# Nanobody substitutions against a Parcubacteria plasmid stabilization protein

An arginine on a strand near the N terminus marks this site on the target, a plasmid stabilization protein from the Parcubacteria group. The starting nanobody's CDR3 backbone hydrogen-bonds to it, while side chains spread over the neighboring helices. Nothing here is measured: the structures are predicted, and every binding outcome is inferred from them.

Target sequence: MQVVRHRRFVKQAKKLPIALRLKARERVELLMRDARHPLLNDHPLHSPYDGCRSINITGDYRVVYRKITPDIIELRAIGTHPELYGD

Starting nanobody: EVQLVESGGGLVQPGGSLTLSCAASGSTFTFDIMAWYRQAPGKKRELVAGIAIDGSTDYMDSVKGRFTISRDNAKNSVYLQMNSLRAEDTAVYYCAADLFVDPRARGLKLYWGQGTLVTVSS

Numbering is sequential along each chain, with no antibody scheme. Residues belong to the binder unless labeled as the target's, and the incumbent is the best design so far.

At the start, F100 lies against target F9, A24, R25, V28 and L75, and L108 against target V3, V28, E29 and M32. In CDR1, I33 covers target I18, R21 and L22. D32 and D98 form salt bridges with target R21 and R25, respectively.

## I33Y/I51K

The I33Y/I51K mutant shows poorer predicted binding than the starting design. Y33 keeps target I18 and L22 but loses target R21, and CDR2's K51 gives up a marginal contact with target I18. Framework L47 also leaves target A19 and L22. The ring may fit this patch less well than isoleucine, though the two effects cannot be separated.

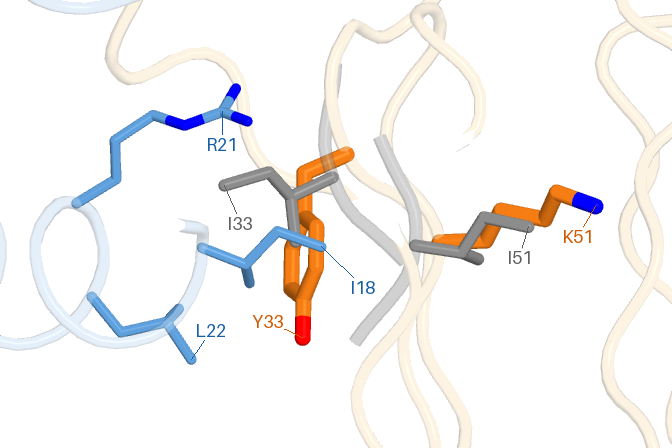
I33Y/I51K near target I18, R21 and L22, with old side chains gray, new ones orange and target residues blue. Here and below, any dashes link polar atoms that lie close in one sampled model; the text counts only contacts that most of the models share.

## L99Y/A105V

The binder bearing L99Y/A105V is predicted to outperform the incumbent, and replaces it. In CDR3, L99 only grazes target R5, whereas Y99 hydrogen-bonds to it through the backbone, as position 105 continues to do. F100 gains target R21 while losing target L75, and R106 gains target Q2. One or both new side chains may help by shaping the loop.

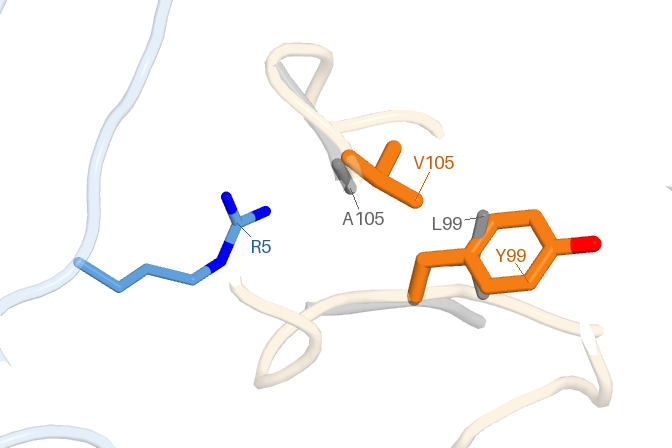
L99Y/A105V beside target R5.

## R106D/K109N

With R106D/K109N, binding is expected to fall far below the incumbent's. R106 rests on target Q2 and V4 and pairs its backbone with that of target V3; D106 does neither. N109 loses a faint contact with target E29, and L108 leaves target R25 and V28. Disrupted pairing with the target strand is a plausible cause, although G107 picks up a backbone bond there.

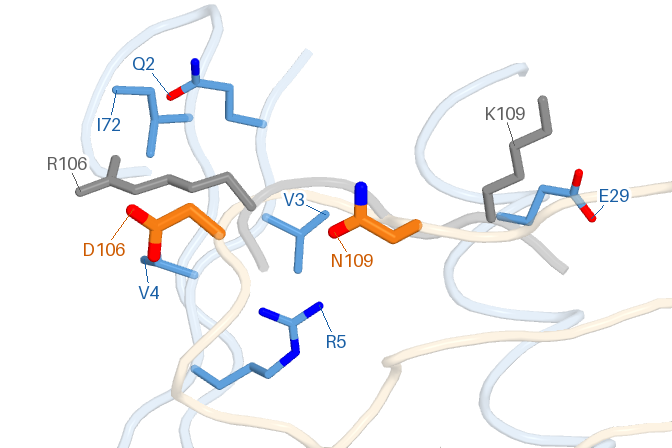
R106D/K109N with target Q2, V3, V4, R5 and E29.

## D98Y

The D98Y mutant's modelled binding underperforms the incumbent's. This CDR3 position trades its salt bridge with target R25 for packing that extends to target L22. D32 also loses its bridge to target R21, and L47 leaves target A19. The ring's added surface apparently does not repay the disturbance around it.

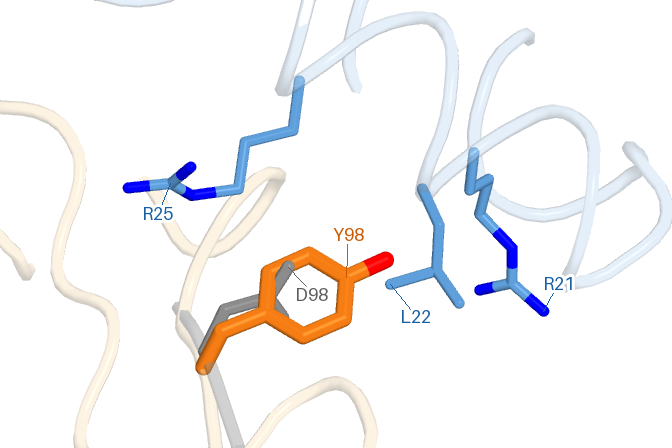
D98Y beside target R21, L22 and R25.

## D102N

When D102N is introduced, the predicted complex is tighter, and this mutant becomes the incumbent. Both residues bond to target R5 through the CDR3 backbone. The D32 and D98 salt bridges disappear, so the contacts do not explain the gain. A neutral amide may simply suit this loop better than a carboxylate of similar size.

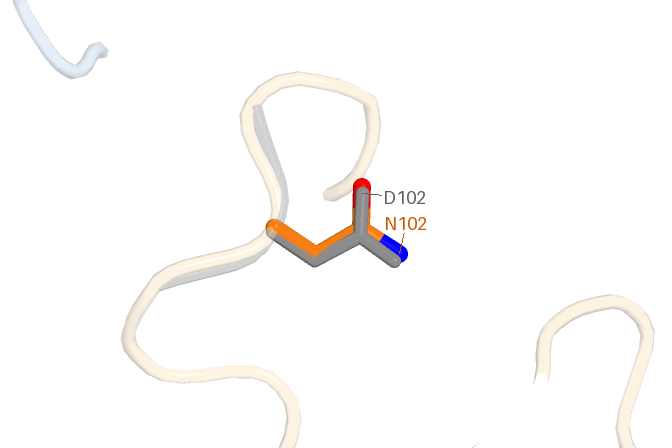
D102N, with no target residue close enough to draw.

## F100D/P103W

The F100D/P103W mutant shows far poorer computed binding. F100 fits among target F9, R21, A24 and R25, but D100 makes no lasting contact. W103 now leans on target R5, which proline only brushes, yet positions 100, 102 and 105 lose their backbone bonds to it. A short, charged side chain probably cannot replace the ring in this largely nonpolar setting, though removing proline may also unsettle CDR3.

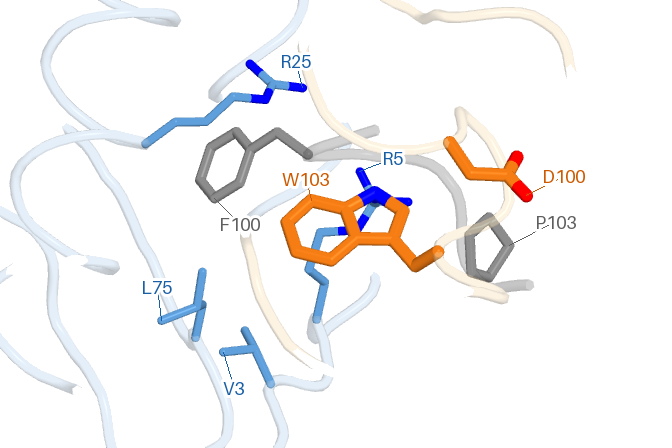
F100D/P103W with target V3, R5, R25 and L75, the old binder laid onto the new pose.

## S56T

The binder bearing S56T is predicted to perform about like the incumbent, which stays. Serine and threonine both just skim target I18 from CDR2, so the added methyl group seems to have little to engage.

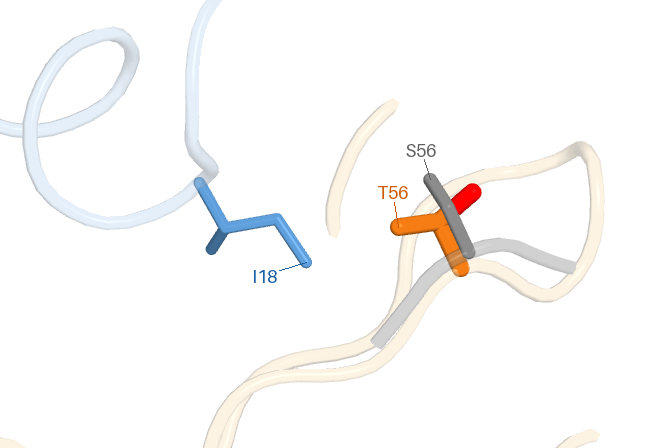
S56T beside target I18.

## V101Y/R106K

With V101Y/R106K, binding is expected to decrease. V101 contacts target K14, whereas Y101 reaches target F9, A13 and R21 and hydrogen-bonds to that arginine's backbone. F100 loses target R21 and A24, suggesting that the adjacent rings compete for space. K106 keeps the backbone bond with target V3 but loses target Q2 and V4, which may also contribute.

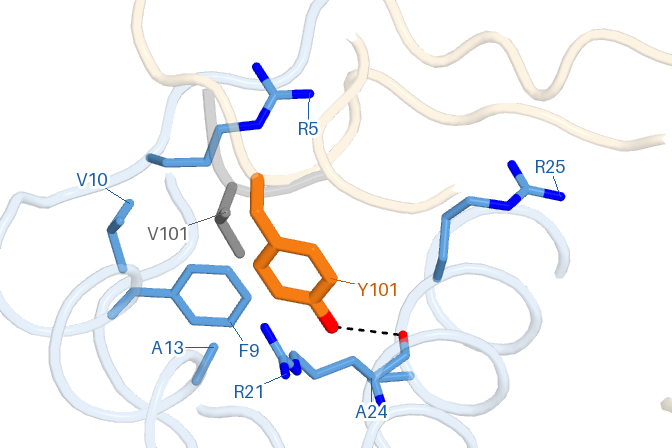
V101Y among target F9, A13, R21 and A24.

## D58F/Y99D

The D58F/Y99D mutant's predicted binding falls short of the incumbent's. In CDR2, F58 adds target A19 to the existing contact with target I18. D99 exchanges the backbone bond to target R5 for a salt bridge with target R25, while R106 leaves target Q2 and V4. The new charge pair may pull CDR3 out of its preferred shape.

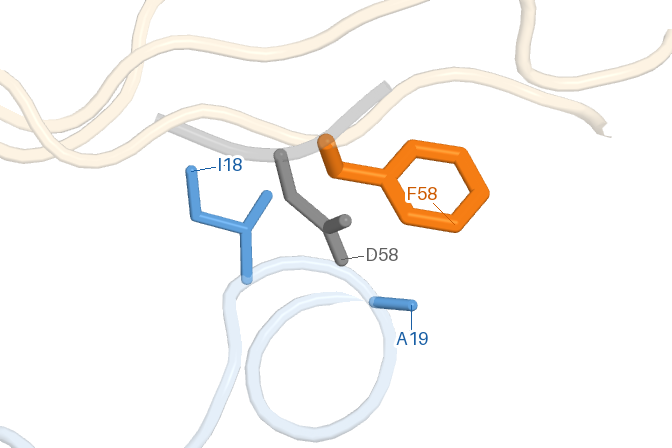
D58F beside target I18 and A19.

## I33W/F100S

When I33W/F100S is introduced, the modelled complex is much weaker. S100 retains the backbone bond to target R5 but none of the ring's packing, and W33 loses target R21. The backbone bonds from N102 to target R5 and from R106 to target V3 also go. As with F100D, losing the ring is a likely cause, though neither mutant isolates it.

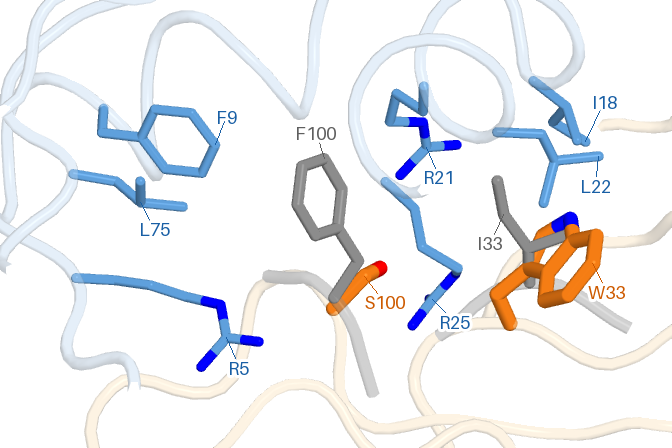
I33W/F100S with target R5, F9, I18, R21, L22 and R25.

## I33Y/V105Q

The I33Y/V105Q mutant shows much poorer predicted binding. Y33 again holds target I18 and L22 without target R21. Q105 preserves valine's backbone bond to target R5, but N102 loses its own. The result fits a poor match for aromatics at position 33, possibly compounded by glutamine altering the loop.

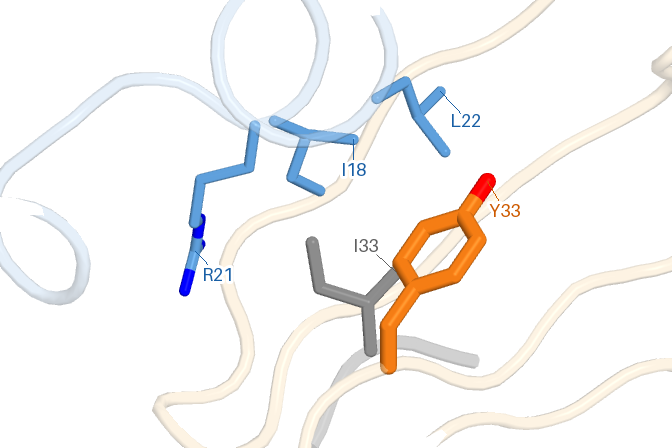
I33Y against target I18, R21 and L22.

## V105T/L110I

The binder bearing V105T/L110I is computed to underperform the incumbent. T105 adds a side-chain hydrogen bond to target R5 alongside its backbone bond. Late in CDR3, I110 stays on target R25 and gains a backbone bond to target E29. These contacts do not explain the decline, although new hydrogen bonds need not repay the cost of displacing water.

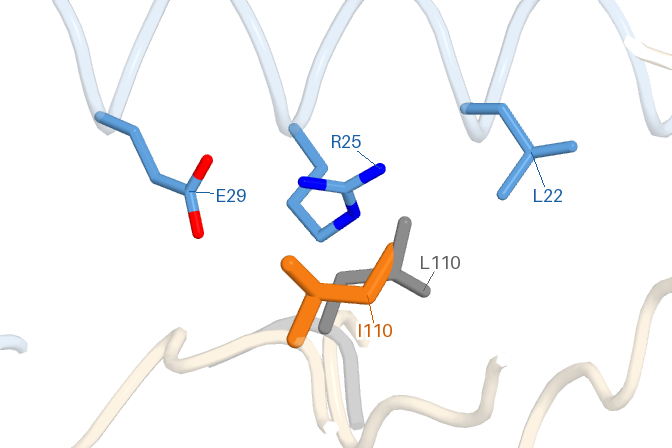
L110I near target L22, R25 and E29.

## Y99L/N102R

With Y99L/N102R, binding is expected to drop sharply. Both positions lose their backbone bonds to target R5, and R106 no longer pairs with target V3. Restoring leucine may undo some earlier loop shaping, while R102 may be unwelcome so near the positive charge of target R5.

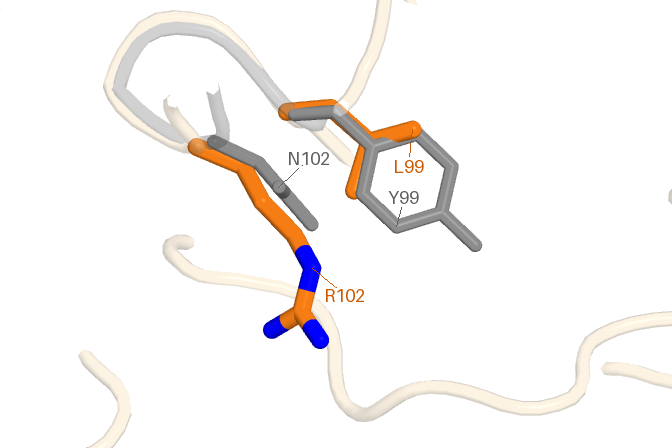
Y99L/N102R, with no target residue near enough to show.

## D98E/Y99F

The D98E/Y99F mutant's predicted binding roughly parallels the incumbent's, and neither substitution is kept. E98 rests on target R25 as aspartate does, and F99 preserves the backbone bond to target R5. The longer acid appears tolerated and the tyrosine hydroxyl dispensable.

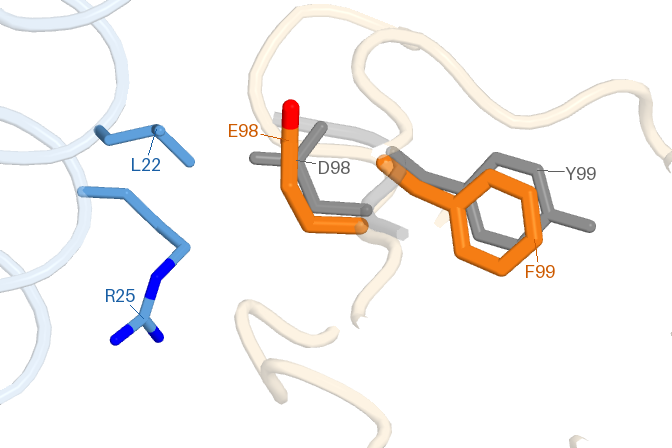
D98E/Y99F near target L22 and R25.

## K109E/L110R

When K109E/L110R is introduced, the computed complex is tighter, making this the new incumbent. E109, like lysine, scarcely reaches target R25. R110 keeps leucine's packing against that residue despite bringing like charges together. P103 gains target V10, while L47 loses target A19 and F100 loses target R21. E109 might offset the added positive charge, but the contacts offer no clear explanation.

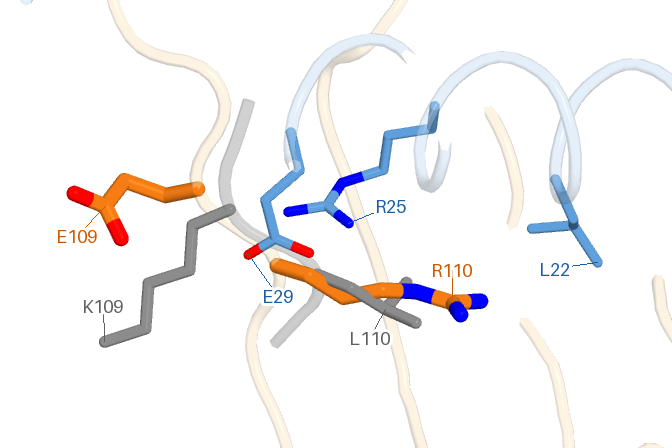
K109E/L110R with target L22, R25 and E29.

## G50Y/L108D

The G50Y/L108D mutant shows far poorer predicted binding, and its placement on the target is too uncertain to read contacts from. In the incumbent, L108 lies along target R25, V28, E29 and M32, and CDR2's G50 sits at the edge of target I18. Aspartate would put a charge against nonpolar groups and near target E29, while tyrosine could crowd the space that glycine leaves.

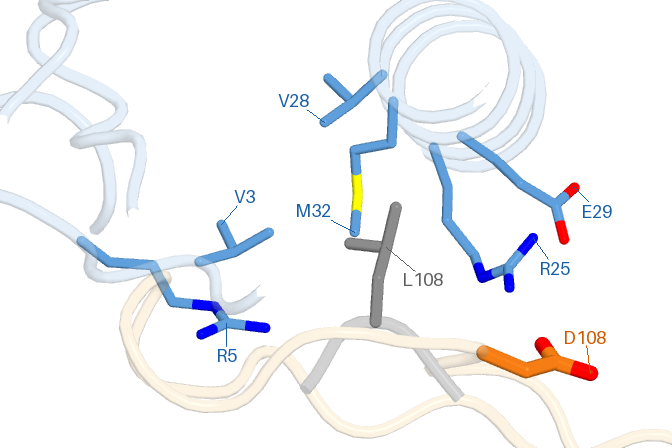
L108D near target R25, V28, E29 and M32, the mutant laid onto the earlier design's pose.

## I33E/V105D

The binder bearing I33E/V105D is predicted to trail the incumbent by a wide margin. E33 keeps isoleucine's packing partners and adds a salt bridge with target R21. However, D105 loses the backbone bond to target R5, and A52 and D58 leave target I18. The bridge apparently cannot compensate for charging two hydrophobic positions.

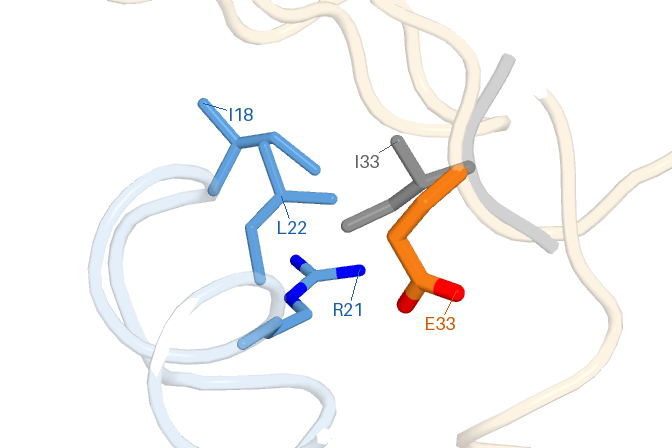
I33E among target I18, R21 and L22.

## R106Y/R110D

With R106Y/R110D, binding is expected to stay about level, so the incumbent stands. Y106 loses target Q2 but keeps target V4 and the backbone pairing with target V3. D110 forms a salt bridge with target R25 while approaching the like charge of target E29. With both charges nearby, position 110 may have little preference for either sign.

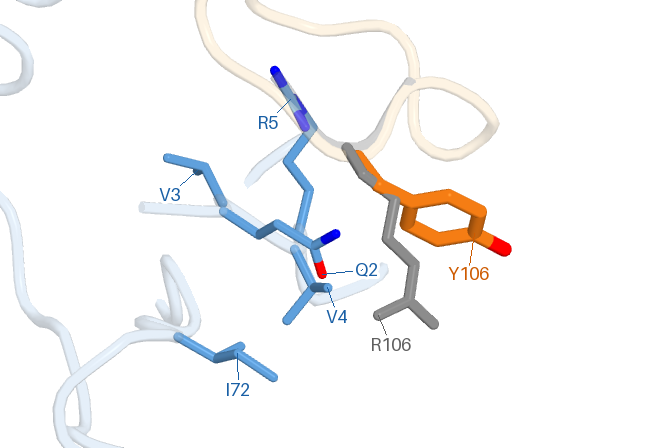
R106Y beside target Q2, V3, V4 and I72.

## R106K/G107P

The R106K/G107P mutant's modelled binding about matches the incumbent's, and the pair is not adopted. K106 loses target V4 but retains target Q2 and the backbone bond with target V3. P107 gives up glycine's backbone bond to target R5, and L108 loses its bond to target R25. These losses seem tolerable, perhaps because the strand pairing and main hydrophobic contacts survive.

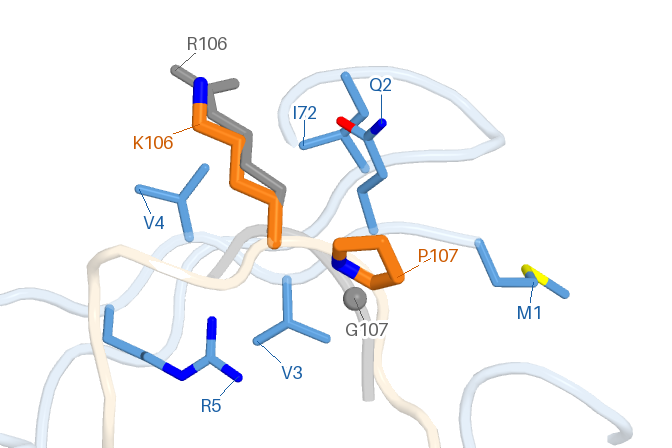
R106K/G107P along target M1, Q2, V3, V4 and R5.

## L99Y/D102N/A105V/K109E/L110R

The best design carries these five substitutions, all in CDR3. It has a confidently modelled interface and is predicted to bind far better than the starting nanobody.

Final sequence: EVQLVESGGGLVQPGGSLTLSCAASGSTFTFDIMAWYRQAPGKKRELVAGIAIDGSTDYMDSVKGRFTISRDNAKNSVYLQMNSLRAEDTAVYYCAADYFVNPRVRGLERYWGQGTLVTVSS

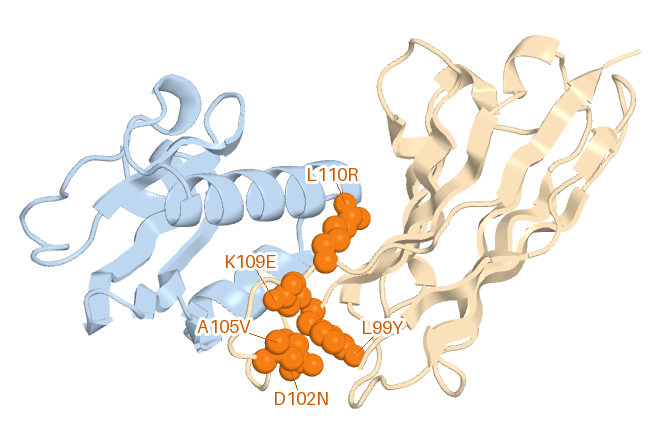
The whole final complex, with the target pale blue, the binder pale orange and side chains that differ from the start as orange spheres.

## What this target wants from a binder

The predictions favor hydrophobic anchors on the target helices: an aromatic ring at position 100 against target F9, A24, R25 and V28, leucine at 108 against target V28 and M32, and a compact aliphatic residue at 33 over target I18, R21 and L22. These preferences are inferred from paired substitutions.

They also favor a CDR3 whose backbone bonds to target R5 and pairs with target V3. That arrangement goes with an aromatic at 99, neutral asparagine at 102 and valine at 105. Position 106 can take arginine, lysine or tyrosine, and 110 can take either charge alongside E109.

Mutants fare worse in the predictions when they include small polar residues at 100, aromatics or glutamate at 33, tyrosine at 98 or 101, arginine at 102, polar residues at 105, or aspartate at 99, 106 or 108. Extra salt bridges and hydrogen bonds are an unreliable guide here, and the favored designs preserve the anchors and the loop's backbone contacts.